The target was a PAS domain-containing protein from Thermodesulfobacteriota.

Target sequence: MKREIYEALLDTVRSPIVFVDNDHIIRFLNKPAKDRYYGKLRYSDLIGKSLFDCHNKESEKLTKHIHARLMAGEDEVFLKLSDDNYRITVVAVRERSGNLIGYYEHFEELAEPVNSTEPKGR

Starting nanobody (numbered sequentially, not by an antibody scheme): QVQLQESGGGLVQAGGSLRLSCAASGTILSFYVVGWYRQAPGKERELVAGIFPSGSTNYADSVKSRFTISRDNAKNTVYLQMNSLKPEDTAVYYCAAFRLMIGSYDYWGQGTQVTVSS

Predicted starting complex, target first:
């Protein structure tokens, strides 16, 4: 019952959520993530698979670097602004004790950015 | 901006061959899982073949041994070699590139028509 409530709550988040543990193993997808990877992209059964199966050596190295920063105590690491106007961060998932148990990618939809801030010092 | 552009489609008689190309600009395809998909009228889009950053490949059962996916990193291009074509291979073929998290995104081409006459 309680697990079903938490999963249902996570399904109301419009963005895909993929949770990966400290060994970089995929452990959870919310419904938007399932719709994307199982539905749109026609993948199958990602739970228990390594995140790195779909990364090259360079992006694997970046992921391990970000994970090390989370292990060192950062709660989130900025990754990029996406082409469709999202701020993308990698977010630590911790037990209440503070121990890191994994991470996920967070998408924040931005208001239309004010790109033409006048470049003036006064 | 990332763009994927398919080419190489056309009309071919049954038993013939075609090679589709998916060329990318604005990104490096070897960083992504790249898949060829197809959609025939009145049918759902299906995955035909995929190639992983590692070079590992997978195929739909319906095209095994007849289709081969490959990648040329120097040309930033993924290919689908289609041999022994059948009328049921008739569809619009799309390429897509994606990866799961830490820079997750999926990019799609606009599609190329393949028509196999009997």
């Amino acid at each position: 019952m309680k697990r079903e409530i938490y999963e249902a709550l996570l399904d109301t988040v419009r963005s895909p959520i993929v949770f990966v543990d400290n060994d970089h193993i995929i452990r959870f997808l919310n419904k938007p993530a399932k719709d994307r990877y199982y539905g749109k992209l026609r993948y199958s059964d990602l739970i228990g698979k390594s995140l790195f199966d779909c990364h090259n050596k360079e992006s694997e190295k970046l992921t391990k670097h970000i994970h090390a920063r989370l292990m060192a105590g950062e709660d989130e690491v900025f990754l990029k602004l996406s082409d469709d106007n999202y701020r993308i961060t990698v977010v630590a998932v911790r037990e209440r004790s503070g121990n890191l148990i994994g991470y996920y990618e967070h998408f924040e939809e931005l208001a239309e950015p004010v790109n033409s801030t006048e470049p003036k010092g006064r | 901006q990332v763009q994927l552009q398919e080419s190489g489609g056309g009309l071919v008689q049954a038993g013939g061959s075609l090679r589709l190309s998916c060329a990318a600009s604005g990104t490096i395809l070897s960083f992504y899982v790249v898949g060829w998909y197809r959609q025939a009228p009145g049918k759902e889009r299906e995955l035909v073949a995929g190639i992983f950053p590692s070079g590992s490949t997978n195929y739909a059962d319906s095209v095994k041994s007849r289709f081969t996916i490959s990648r040329d990193n120097a040309k930033n291009t993924v290919y689908l070699q289609m041999n022994s074509l059948k009328p049921e291979d008739t569809a619009v073929y799309y390429c897509a590139a994606f990866r799961l998290m830490i820079g997750s995104y999926d990019y799609w081409g606009q599609g190329t028509q393949v028509t196999v006459s009997s």

All structures and binding effects described here were computed, and none was measured.

The first variant carried L100F in CDR3, where the leucine packed against target V18, Y37, L46 and C54 and made a backbone hydrogen bond to target H55. It was a much poorer predicted binder than the starting design. No reliable bound structure emerged, possibly because the rigid ring was too large for this hydrophobic pocket.

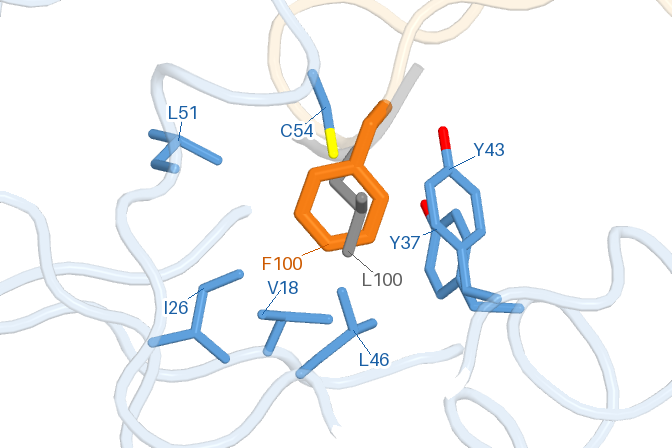
L100F near target V18, Y37, L46 and C54, with the old side chain gray, the new one orange and target residues blue. Throughout, dashed lines are the polar contacts of just the one model drawn; the description keeps to bonds found in a majority of the models.

F98P+L100F combined the same replacement with one at CDR3 F98, which lay against target Y37, L41 and Y43. The pair was predicted to be severely damaging, and the binding mode was again uncertain. Because L100F had done as much alone, the effect of the proline could not be judged.

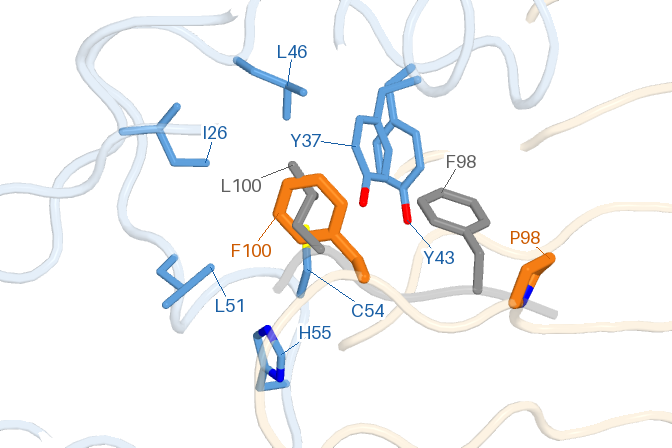
F98P+L100F with target Y37, Y43, L46 and C54.

P53N replaced a CDR2 proline that rested on target C54, H55 and N56. The result was a poorer predicted binder. The asparagine kept all three contacts and added a hydrogen bond to the backbone of target H55, so the contacts did not explain the decline.

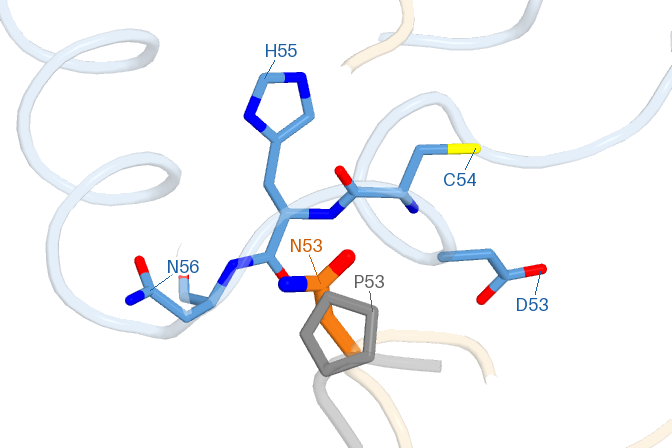
P53N beside target D53, C54, H55 and N56.

Y107H altered a CDR3 tyrosine that only grazed target D83. This replacement was predicted to be highly damaging. The complex could not be modelled with confidence, and so slight an original contact offered no explanation, although the tyrosine may have supported the shape of its own loop.

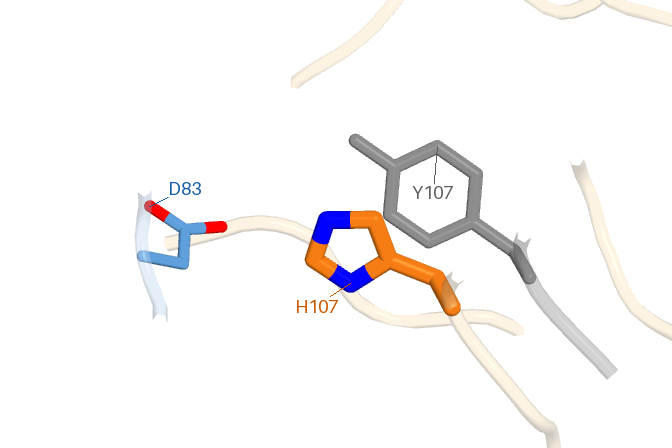
Y107H near target D83.

M101L changed a CDR3 methionine that contacted target V18, V20, L51, Y103, Y104 and E105. It was predicted to be tolerated, with no clear gain, and the starting design remained the running best. Leucine retained all these contacts except that with E105, along with a backbone hydrogen bond to target H55, suggesting that another aliphatic side chain of similar size could fill the site.

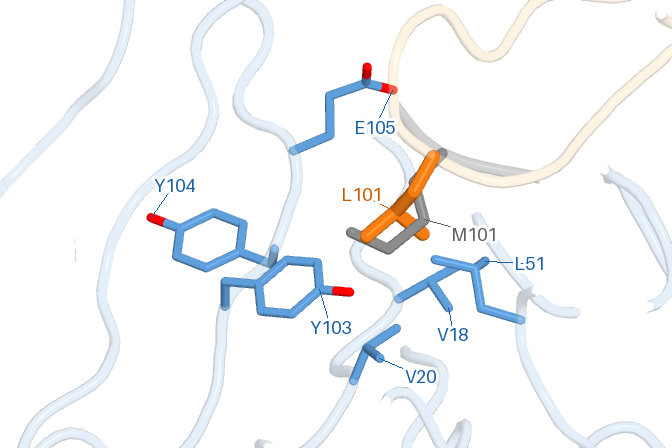
M101L among target V18, V20, L51, Y103, Y104 and E105.

P53G+I102Y removed the proline lying on target residues 54 to 56 and replaced a CDR3 isoleucine that packed against target L62, T63, L79 and V90. This variant was a better predicted binder and became the running best. The tyrosine packed on target H55, T63 and L79, hydrogen-bonded to T63, and added a backbone bond to target K80 while keeping one to E105. The glycine made little contact, but binder S54 gained hydrogen bonds to the backbone of target D53 and H55, and binder S30 gained one to target N56. A more flexible CDR2 or the larger aromatic side chain could have helped, but their contributions were not separated.

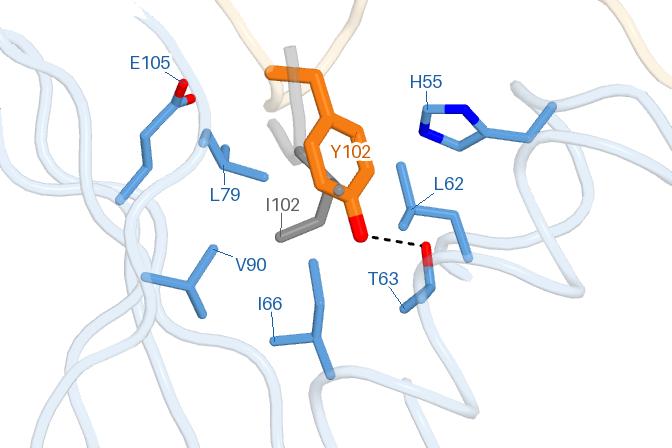
I102Y with target H55, L62, T63, L79 and E105.

Y105N was made on this new background, at a CDR3 tyrosine touching target D84 and R122. Predicted binding was essentially unchanged, and the tyrosine was retained. The asparagine traded that packing for a hydrogen bond to R122, the target's terminal residue, which suggested that the ring was dispensable at this stage.

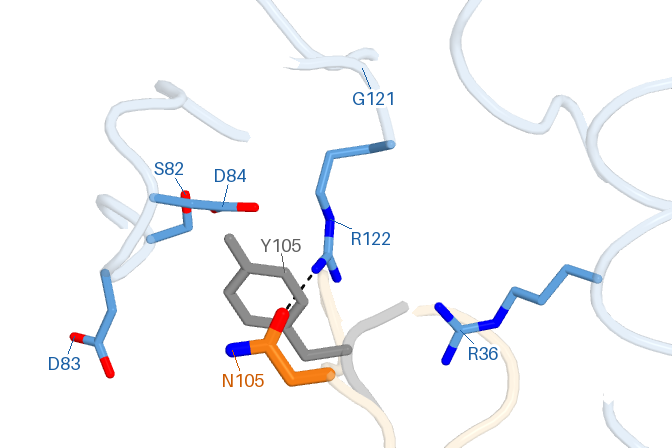
Y105N near target D84 and R122.

F31E+F98L replaced two phenylalanines, one in CDR1 against target N56 and E58 and the other against target Y37, L41 and Y43. Together they gave a far poorer predicted binder. The glutamate made only marginal contacts, the leucine lay on target K40 and L41, and binder V33 lost its packing on target Y43 and C54. Lost aromatic surface and a negative charge near target E58 were both plausible causes, though neither replacement was tested alone.

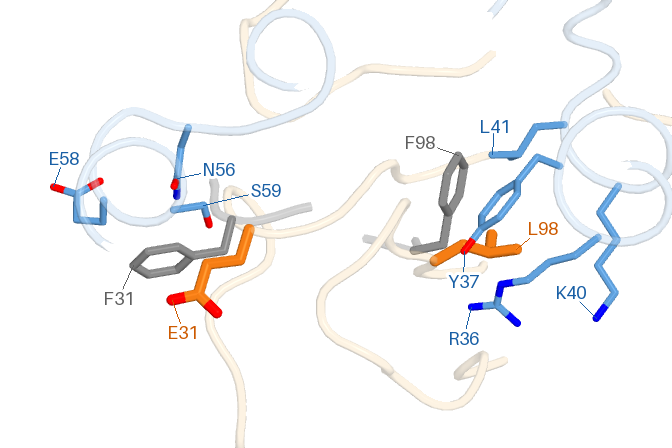
F31E+F98L with target Y37, K40, L41, N56 and E58.

L100I changed the branching of the leucine, which now packed against target Y37, L46, L51 and C54. The replacement was predicted to be advantageous and entered the running best. Isoleucine kept the contacts with Y37, L46 and C54 and the backbone bond to target H55. Nearby, binder R99 gained a backbone hydrogen bond to target Y37, and binder M101 reached target V20. Taken with L100F, this suggested a pocket suited to a compact aliphatic residue, with β-branching perhaps helping to set the loop conformation.

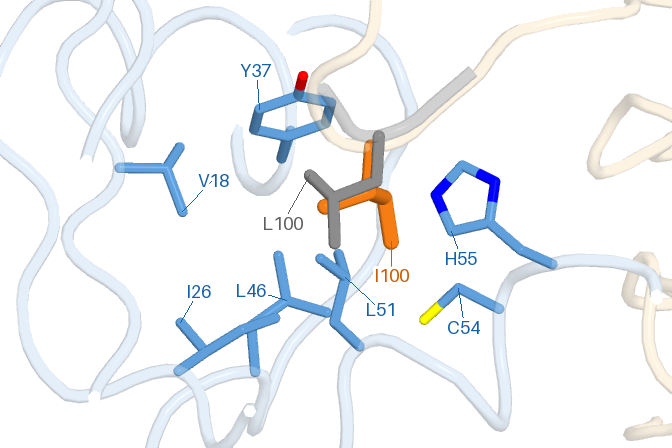
L100I among target Y37, L46, L51, C54 and H55.

N58K introduced a positive charge at a CDR2 position that lightly touched target Y43. It was predicted to be neutral and was not kept. The lysine hydrogen-bonded to target S44, but a polar contact at the edge of the interface probably offered little over contact with water.

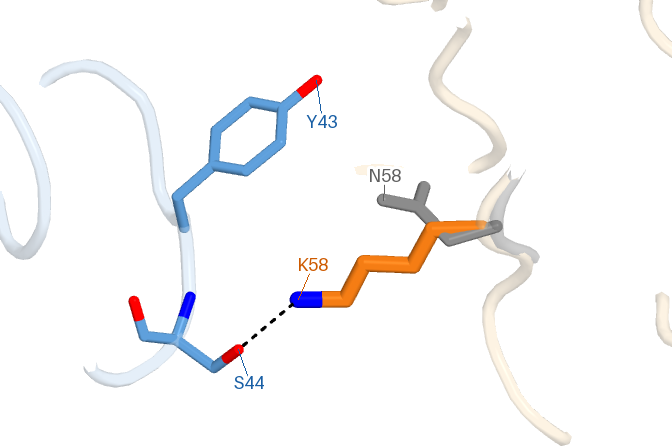
N58K beside target Y43 and S44.

Y102F removed the hydroxyl from a tyrosine that hydrogen-bonded to target T63 and the backbone of S59, and packed on target H55, S59 and L79. The variant was neither a better nor a poorer predicted binder, so tyrosine stayed. Phenylalanine packed against target L51, H55, T63, L79 and V90 and preserved a backbone bond to target E105. The hydroxyl therefore appeared unnecessary, or its loss was offset by the added hydrophobic contact.

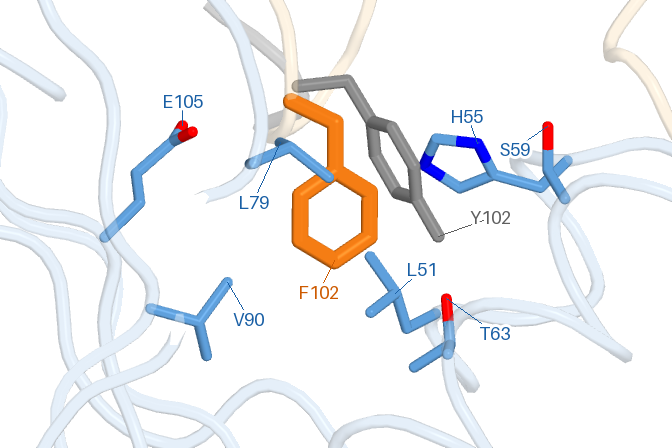
Y102F with target L51, H55, S59, T63, L79 and V90.

F31A truncated the CDR1 side chain that covered target N56 and E58. This was predicted to be damaging. Alanine only brushed target N56 and S59, and binder R99 lost a hydrogen bond to S59. As with the earlier variant containing F31E, the result was consistent with a useful role for the ring, even against a polar surface.

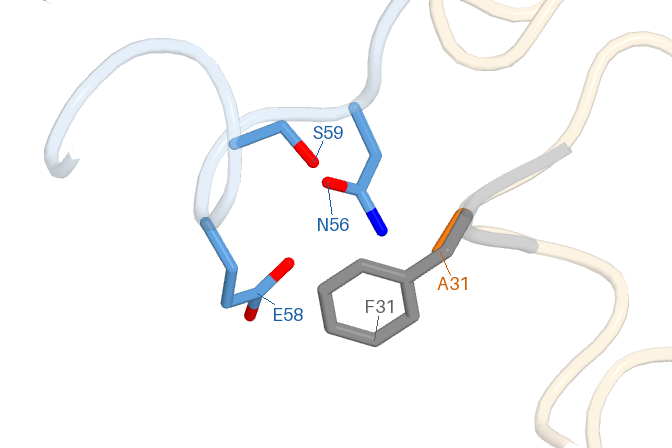
F31A near target N56, E58 and S59.

Y102I+S104G restored the original isoleucine in place of the tyrosine bonded to target S59 and T63, and removed a CDR3 serine side chain that touched target R36 and hydrogen-bonded to target Y37. The combination was a much poorer predicted binder. Isoleucine still packed on target H55, T63 and L79 but lacked the side-chain hydrogen bonds, glycine scarcely reached R36, and binder S54 lost its bonds to the target backbone. Since Y102F had been tolerated, loss of the ring or greater loop flexibility seemed likelier causes than loss of the tyrosine hydroxyl, but neither was isolated.

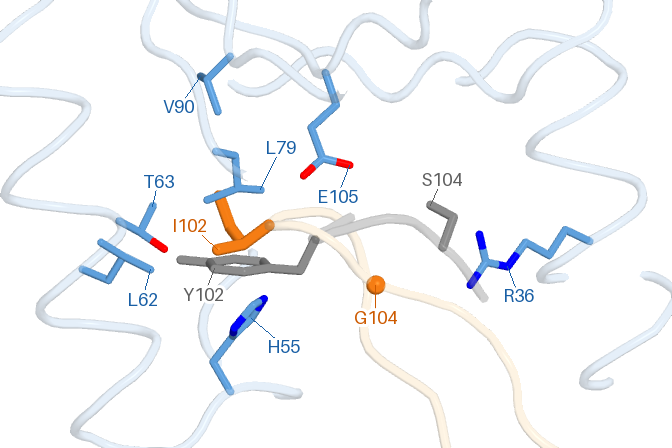
Y102I+S104G with target R36, H55, T63 and L79.

S104L placed a larger, nonpolar side chain at the serine that contacted target R36 and Y37. It produced a better predicted binder, which became the running best. Leucine kept a backbone hydrogen bond to R36 and reached a new patch formed by target P16, Y86 and F107, while binder D106 gained packing on target K40. Covering that hydrophobic patch probably outweighed the lost serine hydrogen bond.

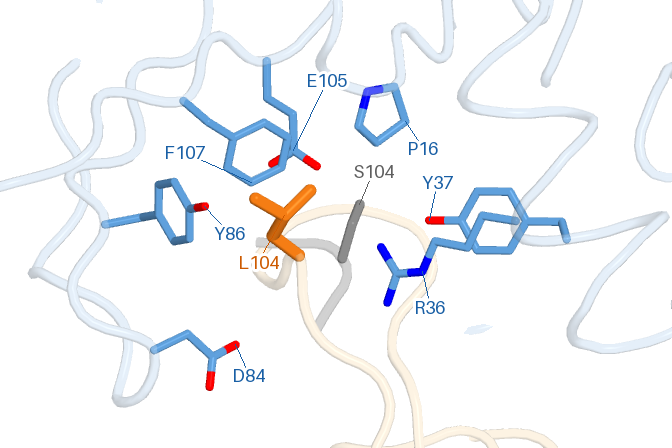
S104L with target P16, R36, Y37, Y86 and F107.

G103R added a long, charged side chain to a CDR3 glycine whose backbone hydrogen-bonded to target R36. The replacement was predicted to be strongly damaging. Arginine formed a salt bridge with target D84 and packed on target S82, Y86, I88 and F107, but the bond to R36 disappeared, as did CDR1 and CDR2 hydrogen bonds to target N56 and D53. Accommodating the side chain may have distorted the loop and shifted the binder.

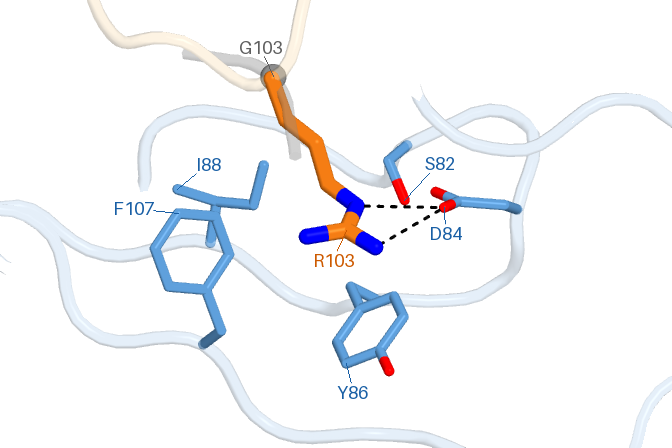
G103R among target S82, D84, Y86, I88 and F107.

G35T enlarged a glycine at the end of CDR1 that made slight contact with target Y43. A poorer predicted binder resulted. Threonine itself only grazed target K40, but binder framework residue Y37 lost its packing on target L41 and R42, and its hydrogen bond moved from the backbone of L41 to that of K40. The added bulk probably disturbed the fit of this target loop against the framework.

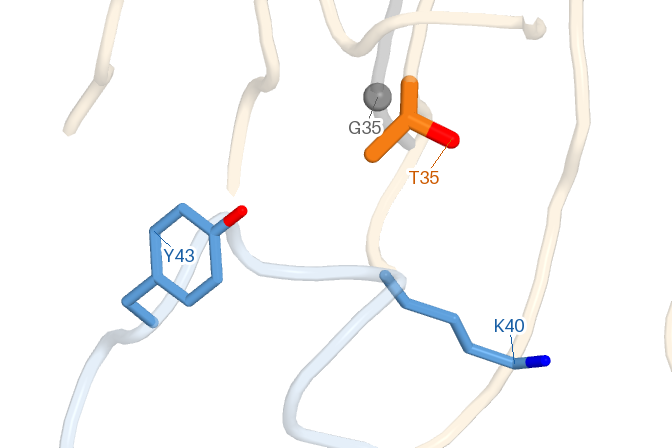
G35T near target K40 and Y43.

M101K put a charge on the side chain that packed against target V18, L51, Y103 and E105. It was predicted to be very damaging. Lysine touched target L51, H55 and E105 but left V18 and Y103, and the backbone bonds from binder I100 to target H55 and binder G103 to target R36 were lost. Given the tolerance for leucine, the likely problem was a charged group in a largely hydrophobic pocket, despite the nearby glutamate.

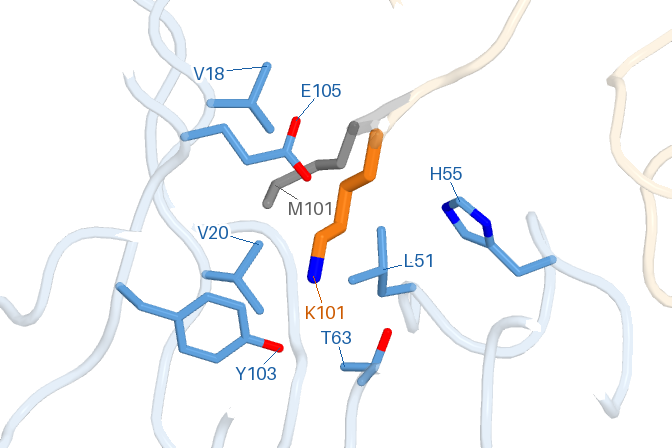
M101K with target V18, L51, H55, Y103 and E105.

S30Y+L104W enlarged both a CDR1 serine, whose backbone bonded to target N56, and the leucine on target P16, Y86 and F107. This variant was a poorer predicted binder than the running best. Both positions kept their contacts, with the tyrosine adding packing on N56 and the tryptophan on target S15. The contacts did not account for the decline, which could not be assigned to either replacement.

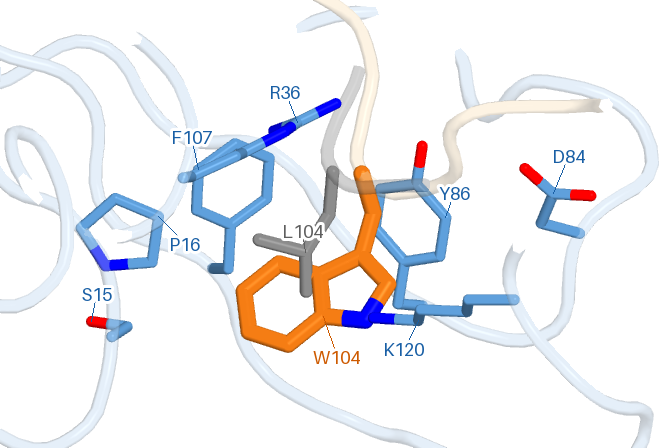
L104W with target S15, P16, Y86 and F107.

The best design overall was P53G+L100I+I102Y+S104L. It was a far better predicted binder than the starting nanobody, and its interface was modelled with confidence.

Final sequence: QVQLQESGGGLVQAGGSLRLSCAASGTILSFYVVGWYRQAPGKERELVAGIFGSGSTNYADSVKSRFTISRDNAKNTVYLQMNSLKPEDTAVYYCAAFRIMYGLYDYWGQGTQVTVSS

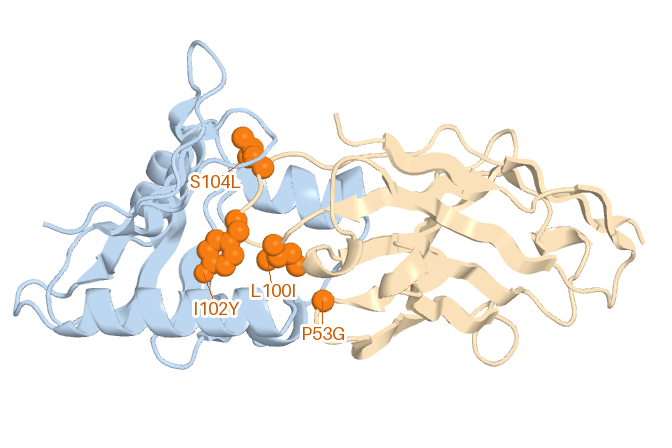
The final complex, with the target pale blue, the binder pale orange and side chains that differ from the start shown as orange spheres.

Overall, the predictions favored an interface carried by binder CDR3 residues 100 to 104, combining hydrophobic packing with backbone hydrogen bonds to target R36, H55 and E105. They favored isoleucine at 100 against target Y37, L46 and C54, methionine or leucine at 101 against V18, L51 and Y103, and tyrosine or phenylalanine at 102 against H55 and L79. Glycine was preferred at 103, as was leucine at 104 on target P16, Y86 and F107. Around this core, they supported keeping binder F31 over target N56 and E58, G35 near the framework contacts with target L41 and R42, and Y107. Binder F98 and G53 belonged to the best design but were never assessed individually, while positions 58 and 105 each accepted a different polar residue. The predictions disfavored phenylalanine at 100, lysine at 101, arginine at 103, threonine at 35, asparagine at 53, histidine at 107 and loss of the ring at 31. An added hydrogen bond or salt bridge was not in itself enough to improve predicted binding.